# A nanobody against an anti-anti-sigma factor

The target is an anti-anti-sigma factor from Betaproteobacteria: MPVSEKTRDGGKVLCINGGMTIFEAVELREQLSAALTAAPERLAVDLSGVEEIDTAGTQLLIALKRQAAKEGKALEYCLHSAAVLGVIDLLNLAGALGDPVLVASAG

The starting binder is a 120-residue nanobody: QVQLQESGGGLVQPGGSLRLSCAASGSTFGIAAMGWYRQDPGKGRELVALITSRGLIDYAGSVKGRFTISRDNAKNTVYLEMSSLKPEDTAVYYCNAGRFISLLHMVEFWGQGTQVTVSS

The site on the target combines a loop around Glu51 to Asp54, a loop around His80, and a helical stretch from Ala82 to Leu91. The binder's CDR3 lies between the first loop and the helix, while CDR2 runs past His80 and Asp89. Numbering is sequential along each chain and follows no antibody scheme.

All structures and outcomes here are computed predictions, and none has been confirmed by experiment. Each mutant is built from, and compared with, the best design so far, called the reference. Edits are always in the binder.

## The CDR2 and CDR3 contacts

Suppose someone claims that Y59F gives a better predicted binder than the starting design. Do you agree?

Disagree; it is predicted to be about equal. Tyr59 in CDR2 rests against the target's Leu102, whereas phenylalanine only grazes Leu102 and Leu79. The tyrosine hydroxyl makes no hydrogen bond to the target, which may be why removing it matters little.

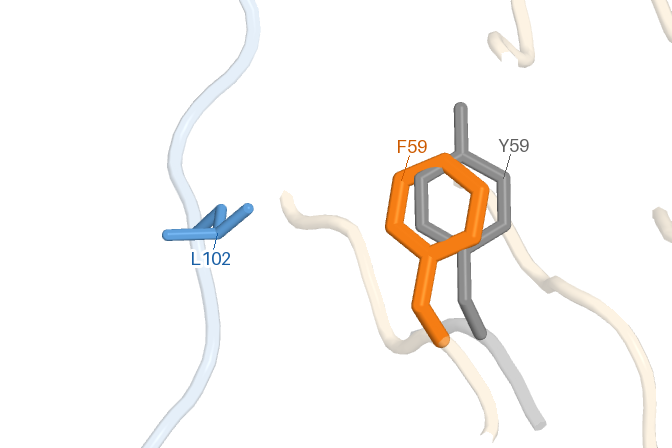
Y59F beside the target's Leu102, with the old side chain gray, the new one orange and target residues blue. Each close-up shows one of several predicted models, with close polar atoms joined by dashes; a bond that most other predictions lack is treated as absent in the text.

Could T52H/H105I/E108W weaken the predicted interaction?

Yes, it likely weakens it greatly. In the reference, binder Thr52 hydrogen-bonds to the target's Asp89, His105 to Glu52, and Glu108 to the backbone of Ala82 and Ala83. All three polar side chains are replaced, two by bulky rings. The mutant has no reliable modelled placement, so the blame cannot be divided.

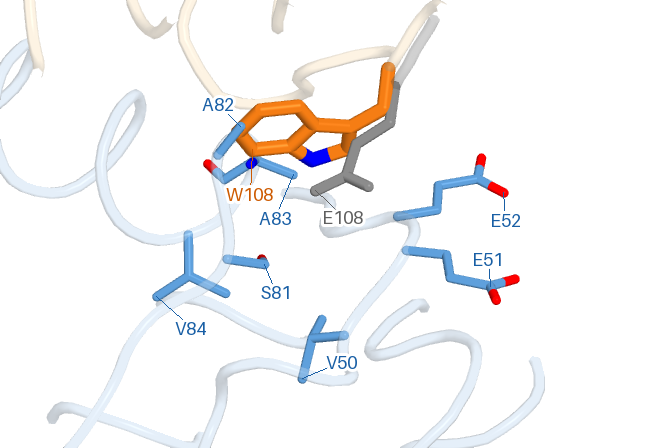
E108W laid onto the reference pose, near the target's Glu51, Ala82 and Ala83.

Does predicted binding survive L56Y/D58S intact?

No, it weakens sharply. In CDR2, Leu56 leans on the target's Asp89, while Asp58 touches Leu79 and hydrogen-bonds to His80 and its backbone. Tyrosine adds bulk and serine removes a charge, but the mutant cannot be placed with confidence, and either edit could be responsible.

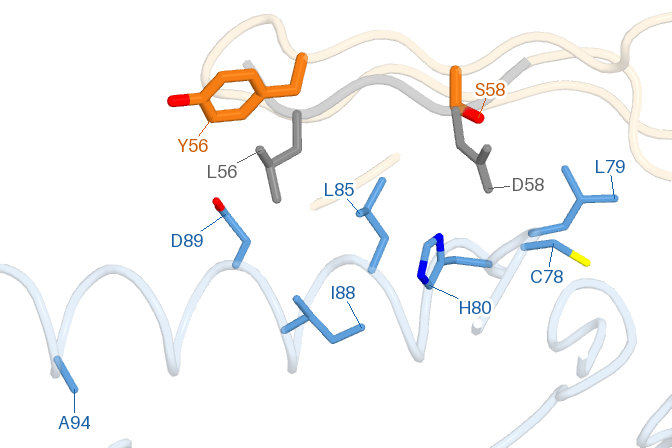
L56Y/D58S with the target's Leu79, His80, Leu85 and Asp89.

## CDR3 between the Glu51 loop and the helix

Is E108L expected to enhance or reduce affinity?

It is expected to enhance it. Glu108 in CDR3 hydrogen-bonds to the backbone of the target's Ala82 and Ala83, but also sits against Glu51, another acid. Leucine gives up those bonds and nestles against all three residues. Relief of charge repulsion and a better match to the alanines are plausible reasons, and the gain comes even as binder Ile57 loses contact with Leu102 and Ala104. This mutant becomes the reference.

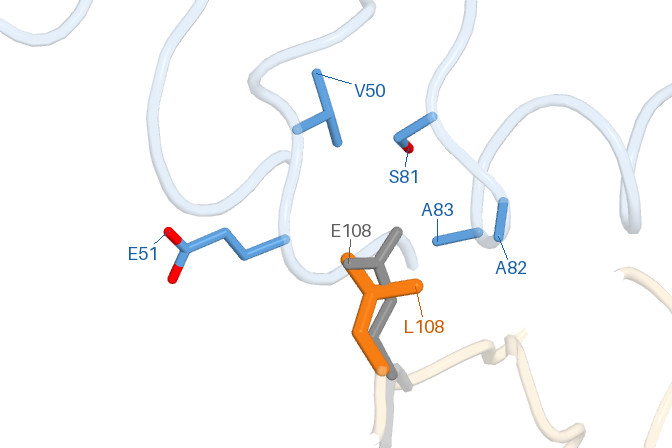
E108L among the target's Glu51, Ala82 and Ala83.

Does L104Q compromise predicted binding relative to the reference?

No, it roughly matches it. Leu104 in CDR3 touches the target's Thr55 and Val87 and makes a backbone hydrogen bond with Thr55. Glutamine contacts Leu91 instead. Meanwhile, CDR2 regains backbone bonds to the target's Leu102 and Ala104, possibly offsetting the loss. The reference keeps its leucine.

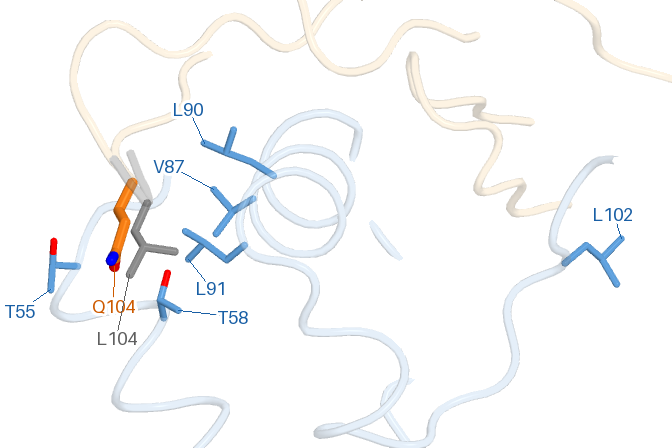
L104Q near the target's Thr55, Val87 and Leu91.

One claim is that A33Q/Y59L/M106L binds better than the reference in the model. Agree or disagree?

Disagree; it is predicted to bind far worse. Ala33 in CDR1 sits against the target's Ala82, and Tyr59 only brushes Leu79. Met106 in CDR3 lies among Ile53, Ala83 and Val87, with a backbone bond to Ile53. Glutamine may crowd Ala82, or branched leucine may fit less well than flexible methionine, but no dependable pose emerges to test either idea.

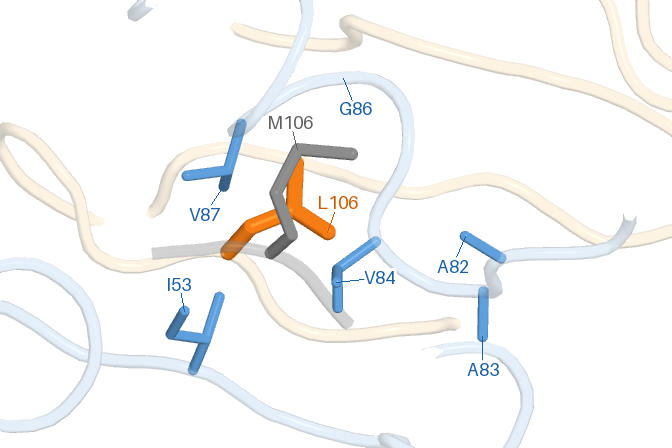
M106L among the target's Ile53, Ala83, Gly86 and Val87.

## Around Asp89, His80 and the helix face

Could R54S/V107T weaken the modelled interaction?

Unlikely; it should stay similar. Arg54 in CDR2 forms a salt bridge with the target's Asp89 and reaches Leu93. Serine loses both contacts but hydrogen-bonds to Asp89, suggesting that a small donor can stand in for the charge. In CDR3, Val107 rests on the target's Glu52, which threonine only skims. Neither edit is adopted here.

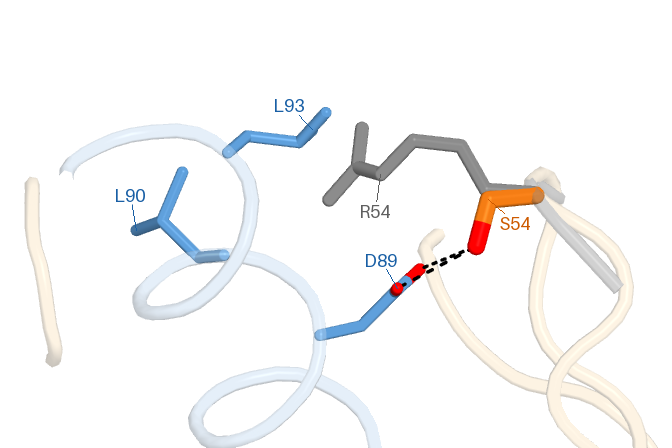
R54S beside the target's Asp89, Leu90 and Leu93.

Does predicted binding come through R54N/L56Y intact?

No, it weakens. Asparagine hardly reaches the target's Asp89, and Tyr56 keeps leucine's contact with Leu85 but not with Asp89. The binder's Thr52 also loses its hydrogen bond to Asp89, and Asp58 its bond to the His80 backbone. A looser hold on Asp89 is a plausible cause, though the two edits cannot be separated.

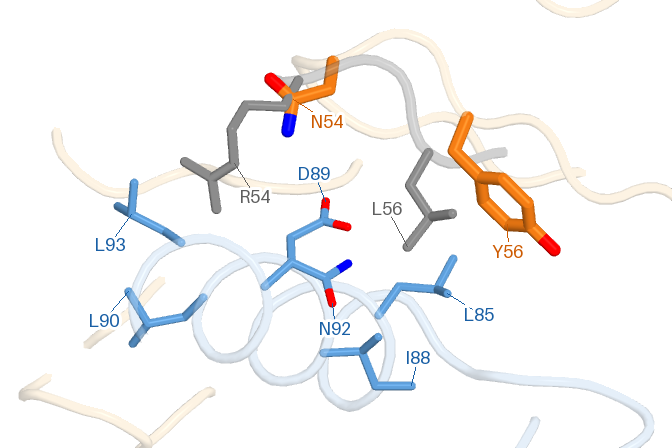
R54N/L56Y near the target's Leu85, Asp89 and Leu93.

Would you expect A33I/D58E to raise or lower affinity?

It is expected to lower it. Ile33 adds the target's Leu85 to alanine's contact with Ala82, and Glu58 keeps both hydrogen bonds to His80. Elsewhere, however, binder Tyr37 loses its bond to the target's Ser48, Leu47 leaves Leu79, and Leu104 loses its backbone bond to Thr55. The larger side chains may push the binder slightly out of position.

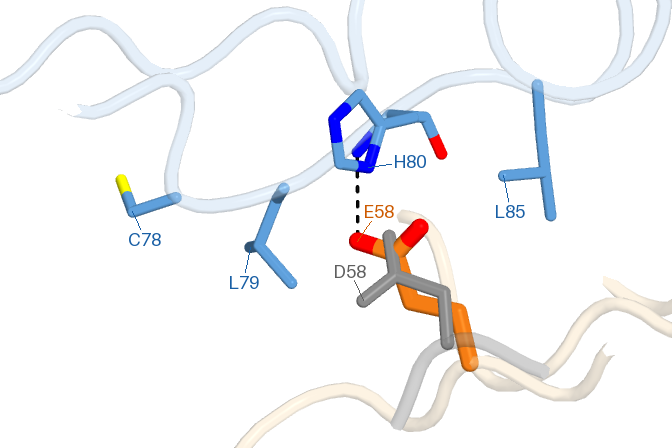
D58E beside the target's Leu79, His80 and Leu85.

Is predicted binding compromised by N96L/F100Y?

Yes, it is. Both edits are in CDR3. Leu96 sits more firmly on the target's Ala82 than asparagine does, but Tyr100 makes no lasting contact where phenylalanine lies on Val87 and Leu90. Binder Asp58 also loses its bond to the His80 backbone. The added hydroxyl may suit that nonpolar patch poorly, although neither edit is tested alone.

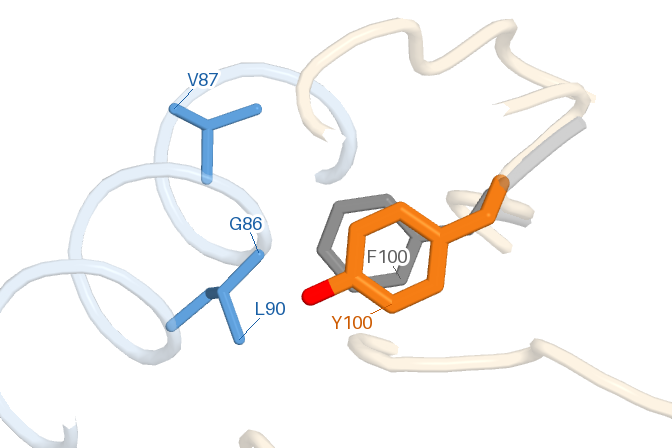
F100Y near the target's Gly86, Val87 and Leu90.

Take the claim that R54I improves predicted binding. Do you agree?

Disagree; it is predicted to bind worse. Isoleucine still touches the target's Asp89, but arginine's salt bridge, hydrogen bond and contact with Leu93 are gone. Since the earlier serine mutant holds level, the likely problem is a nonpolar group facing a carboxylate with no hydrogen bond to offer.

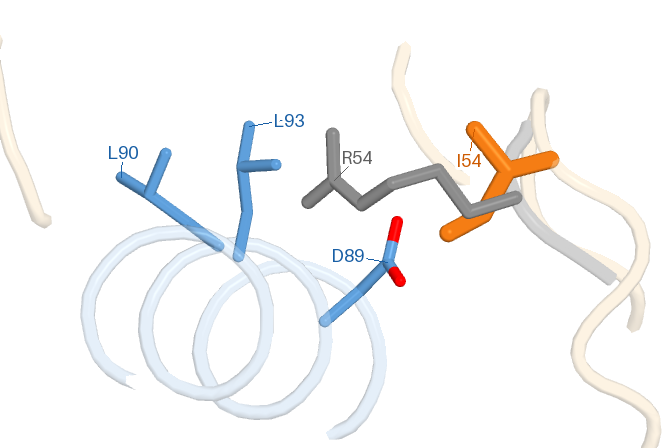
R54I beside the target's Asp89, Leu90 and Leu93.

Might L50Y/D58H weaken the predicted interaction?

Yes, probably by a wide margin. Leu50 in CDR2 already meets the target's Ser81, Ala82 and Leu85, and Asp58 hydrogen-bonds to nearby His80. Two rings may be too much for this space. That remains an inference, since the model finds no convincing arrangement for the mutant.

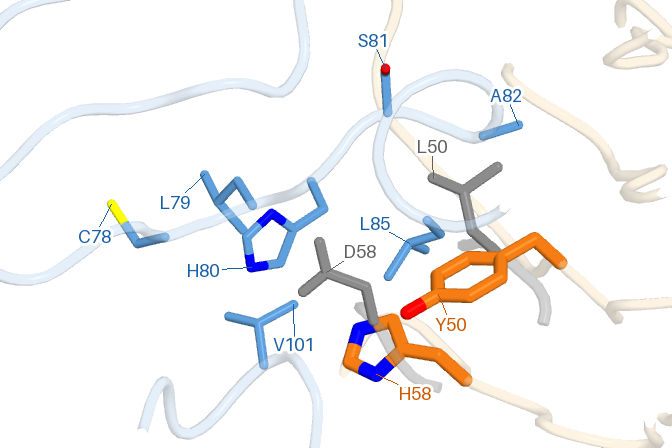
L50Y/D58H near the target's His80, Ser81, Ala82 and Leu85.

Is modelled binding left intact by R54Y/G98Y?

No, it falls steeply. Tyrosine removes Arg54's salt bridge with the target's Asp89. In CDR3, a second tyrosine replaces Gly98, which lies just within reach of Ala82 and may have little room for a ring. The mutant's position on the target is too uncertain to show which matters more.

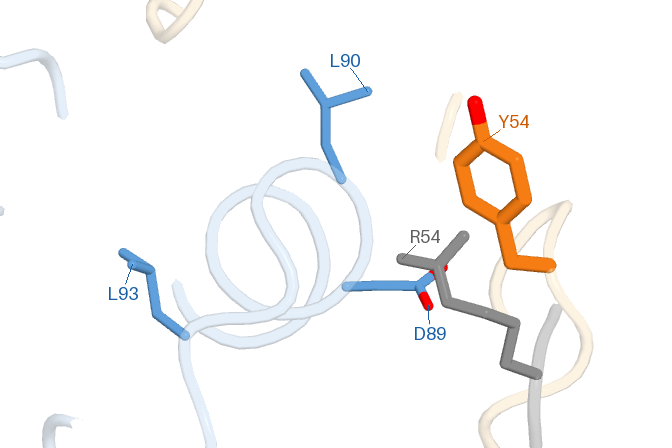
R54Y with the target's Asp89, Leu90 and Leu93.

Is L50G/N96H/V107T expected to be affinity-enhancing or affinity-reducing?

It is expected to be neither. Glycine gives up nearly all of Leu50's contact with the target's Ser81, Ala82 and Leu85. His96 settles on Ala82, and Thr107 keeps valine's contact with Glu52. Binder Arg54 loses its salt bridge, while CDR2 gains backbone bonds to the target's Leu102 and Ala104. These shifts may cancel, and the reference stands.

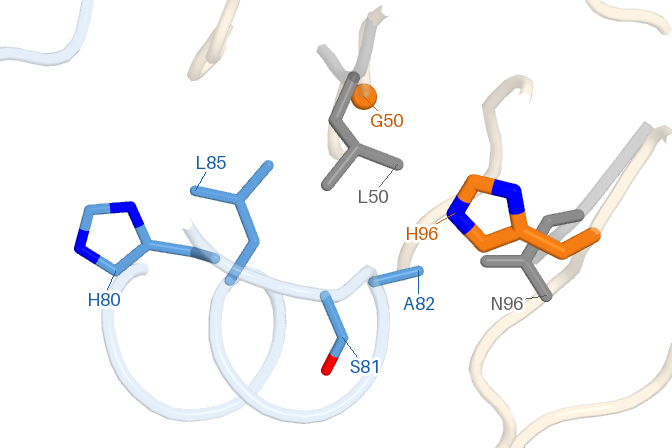
L50G/N96H near the target's Ser81, Ala82 and Leu85.

## The helix and its flanking loops

Does F29G/L50V/R54S compromise predicted binding relative to the reference?

No, it is a predicted improvement. Val50 keeps leucine's contacts with the target's Ala82 and Leu85 but clears Ser81, and binder Asp58 regains contact with Leu79. Ser54 hydrogen-bonds to Asp89 through both side chain and backbone. Position 29 in CDR1 has no steady target contact before or after. A closer fit around valine is plausible, but this comparison cannot assign the credit. All three edits enter the reference.

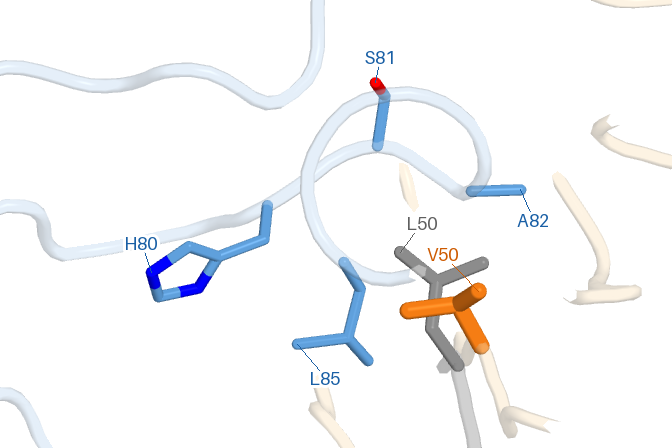
L50V beside the target's Ser81, Ala82 and Leu85.

Someone proposes that F100T/L108S is a better predicted binder than the reference. Agree or disagree?

Agree, it is predicted to bind better. Thr100 retains only a trace of phenylalanine's contact with the target's Leu90. Ser108 leaves Ala82 and Ala83, but keeps the backbone pairing with Glu51 and adds a hydrogen bond to that residue's backbone. The binder's framework Trp110 now touches Glu51 and hydrogen-bonds to it too. This polar network may explain the gain, though the edits are only tested together. Both are carried forward.

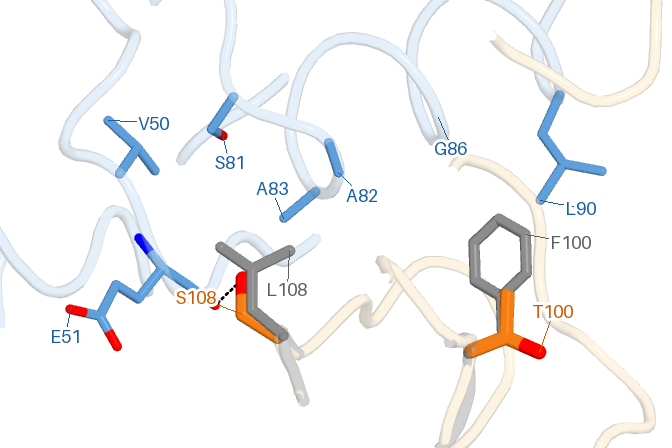
F100T/L108S with the target's Glu51, Ala82, Ala83 and Leu90.

Could S53K/D58G weaken the interaction in the model?

Unlikely; it should stay similar. In CDR2, Lys53 makes only glancing contact with the target's Asp89, as serine does. Gly58 loses the contact with Leu79 and both hydrogen bonds to His80, and just brushes Leu85. The contacts do not explain why this costs so little, but those bonds appear dispensable in this mutant. The reference is unchanged.

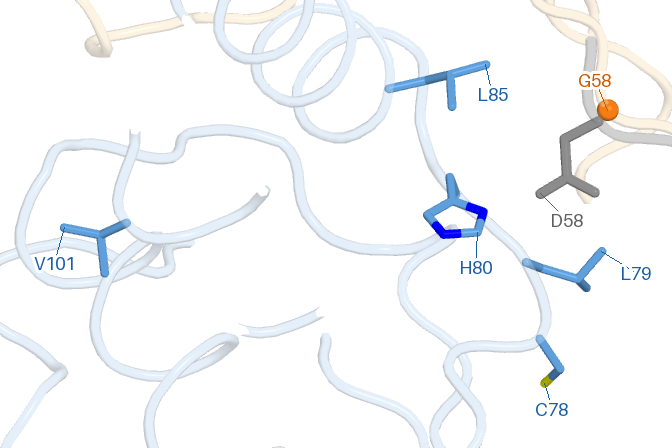
D58G near the target's Leu79, His80 and Leu85.

Does predicted binding survive S53R/D58Y intact?

No, it weakens greatly. Arg53, like serine, hardly meets the target's Asp89. Tyr58 spreads over Cys78, Leu79 and His80, trading the His80 hydrogen bonds for one to the Leu79 backbone. Given that the similar mutant with glycine holds level, bulk at 58 is a likelier cause than the lost bonds, although arginine may contribute.

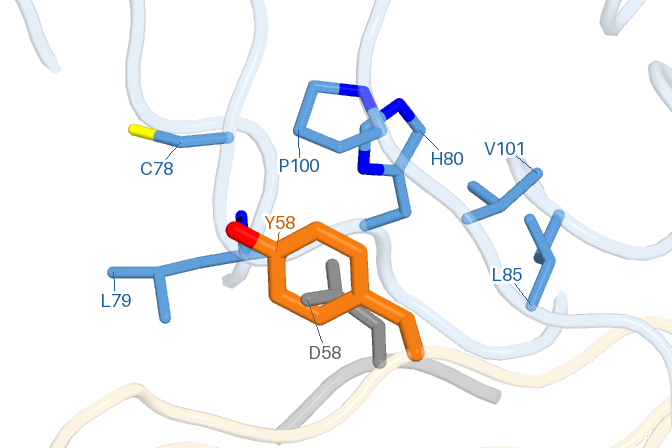
D58Y against the target's Cys78, Leu79 and His80.

Is V50L expected to enhance or reduce affinity?

It is expected to reduce it, and by a lot. Restored leucine touches the target's Ser81 and Ala82, but loses valine's contact with Leu85. This single edit shows that the prediction strongly prefers valine in this background, perhaps because the shorter side chain seats better against the helix. The size of the drop is more than the contacts alone suggest.

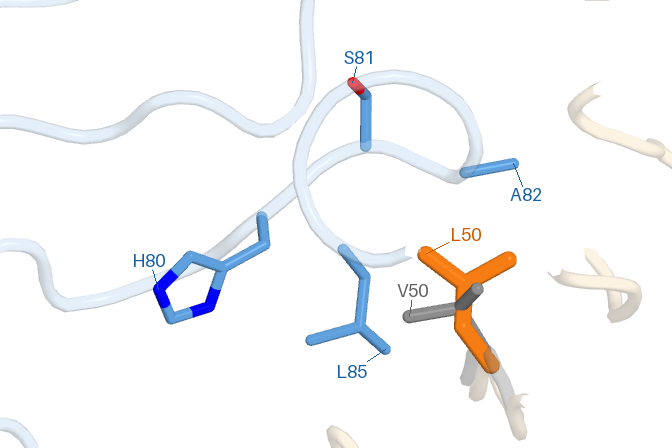
V50L beside the target's Ser81, Ala82 and Leu85.

## What the target asks of a binder

The best design overall carries F29G/L50V/R54S/F100T/E108S, with position 108 reaching serine by way of leucine. It is predicted to bind far better than the start, and its modelled interface is confident.

Its sequence is: QVQLQESGGGLVQPGGSLRLSCAASGSTGGIAAMGWYRQDPGKGRELVAVITSSGLIDYAGSVKGRFTISRDNAKNTVYLEMSSLKPEDTAVYYCNAGRTISLLHMVSFWGQGTQVTVSS

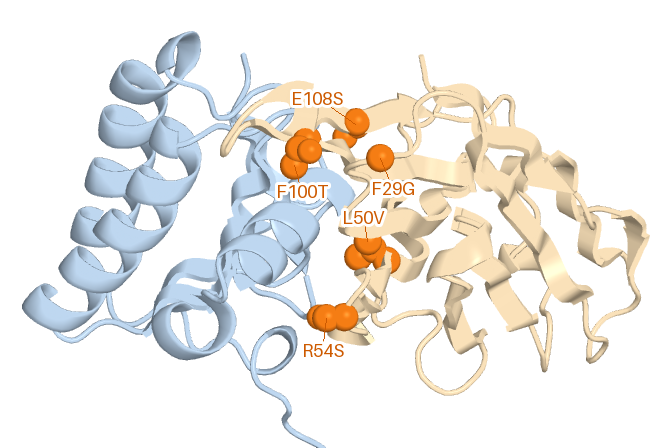
The final complex, with the target pale blue, the binder pale orange and the side chains that differ from the start as orange spheres.

The predictions favor compact side chains against the target's helix. Valine at binder position 50, facing Ala82 and Leu85, has the clearest support. Ala33 and Leu56 complete this nonpolar contact, and every mutant that enlarges either fares worse, though always alongside other edits.

At the target's Asp89, they favor hydrogen bonding, supplied by binder Thr52 and Ser54. A salt bridge appears optional, while isoleucine at 54 is a predicted loss. Near His80, binder Asp58 fits and glycine is tolerated in one pairing, but all mutants with a larger residue there fall back.

Along the target's Glu51 loop, the favored CDR3 pairs backbone to backbone through Leu104, Met106 and Ser108. Met106 also supplies nonpolar contact with Ala83 and Val87, while His105 and Trp110 hydrogen-bond to the target's Glu52 and Glu51. Position 108 does best uncharged, as leucine or, together with Thr100, as serine.

Overall, the predictions argue against an acid facing Glu51, a purely nonpolar side chain at position 54, and new rings at positions 50, 56 and 58, although those rings are only tested in combination with other edits.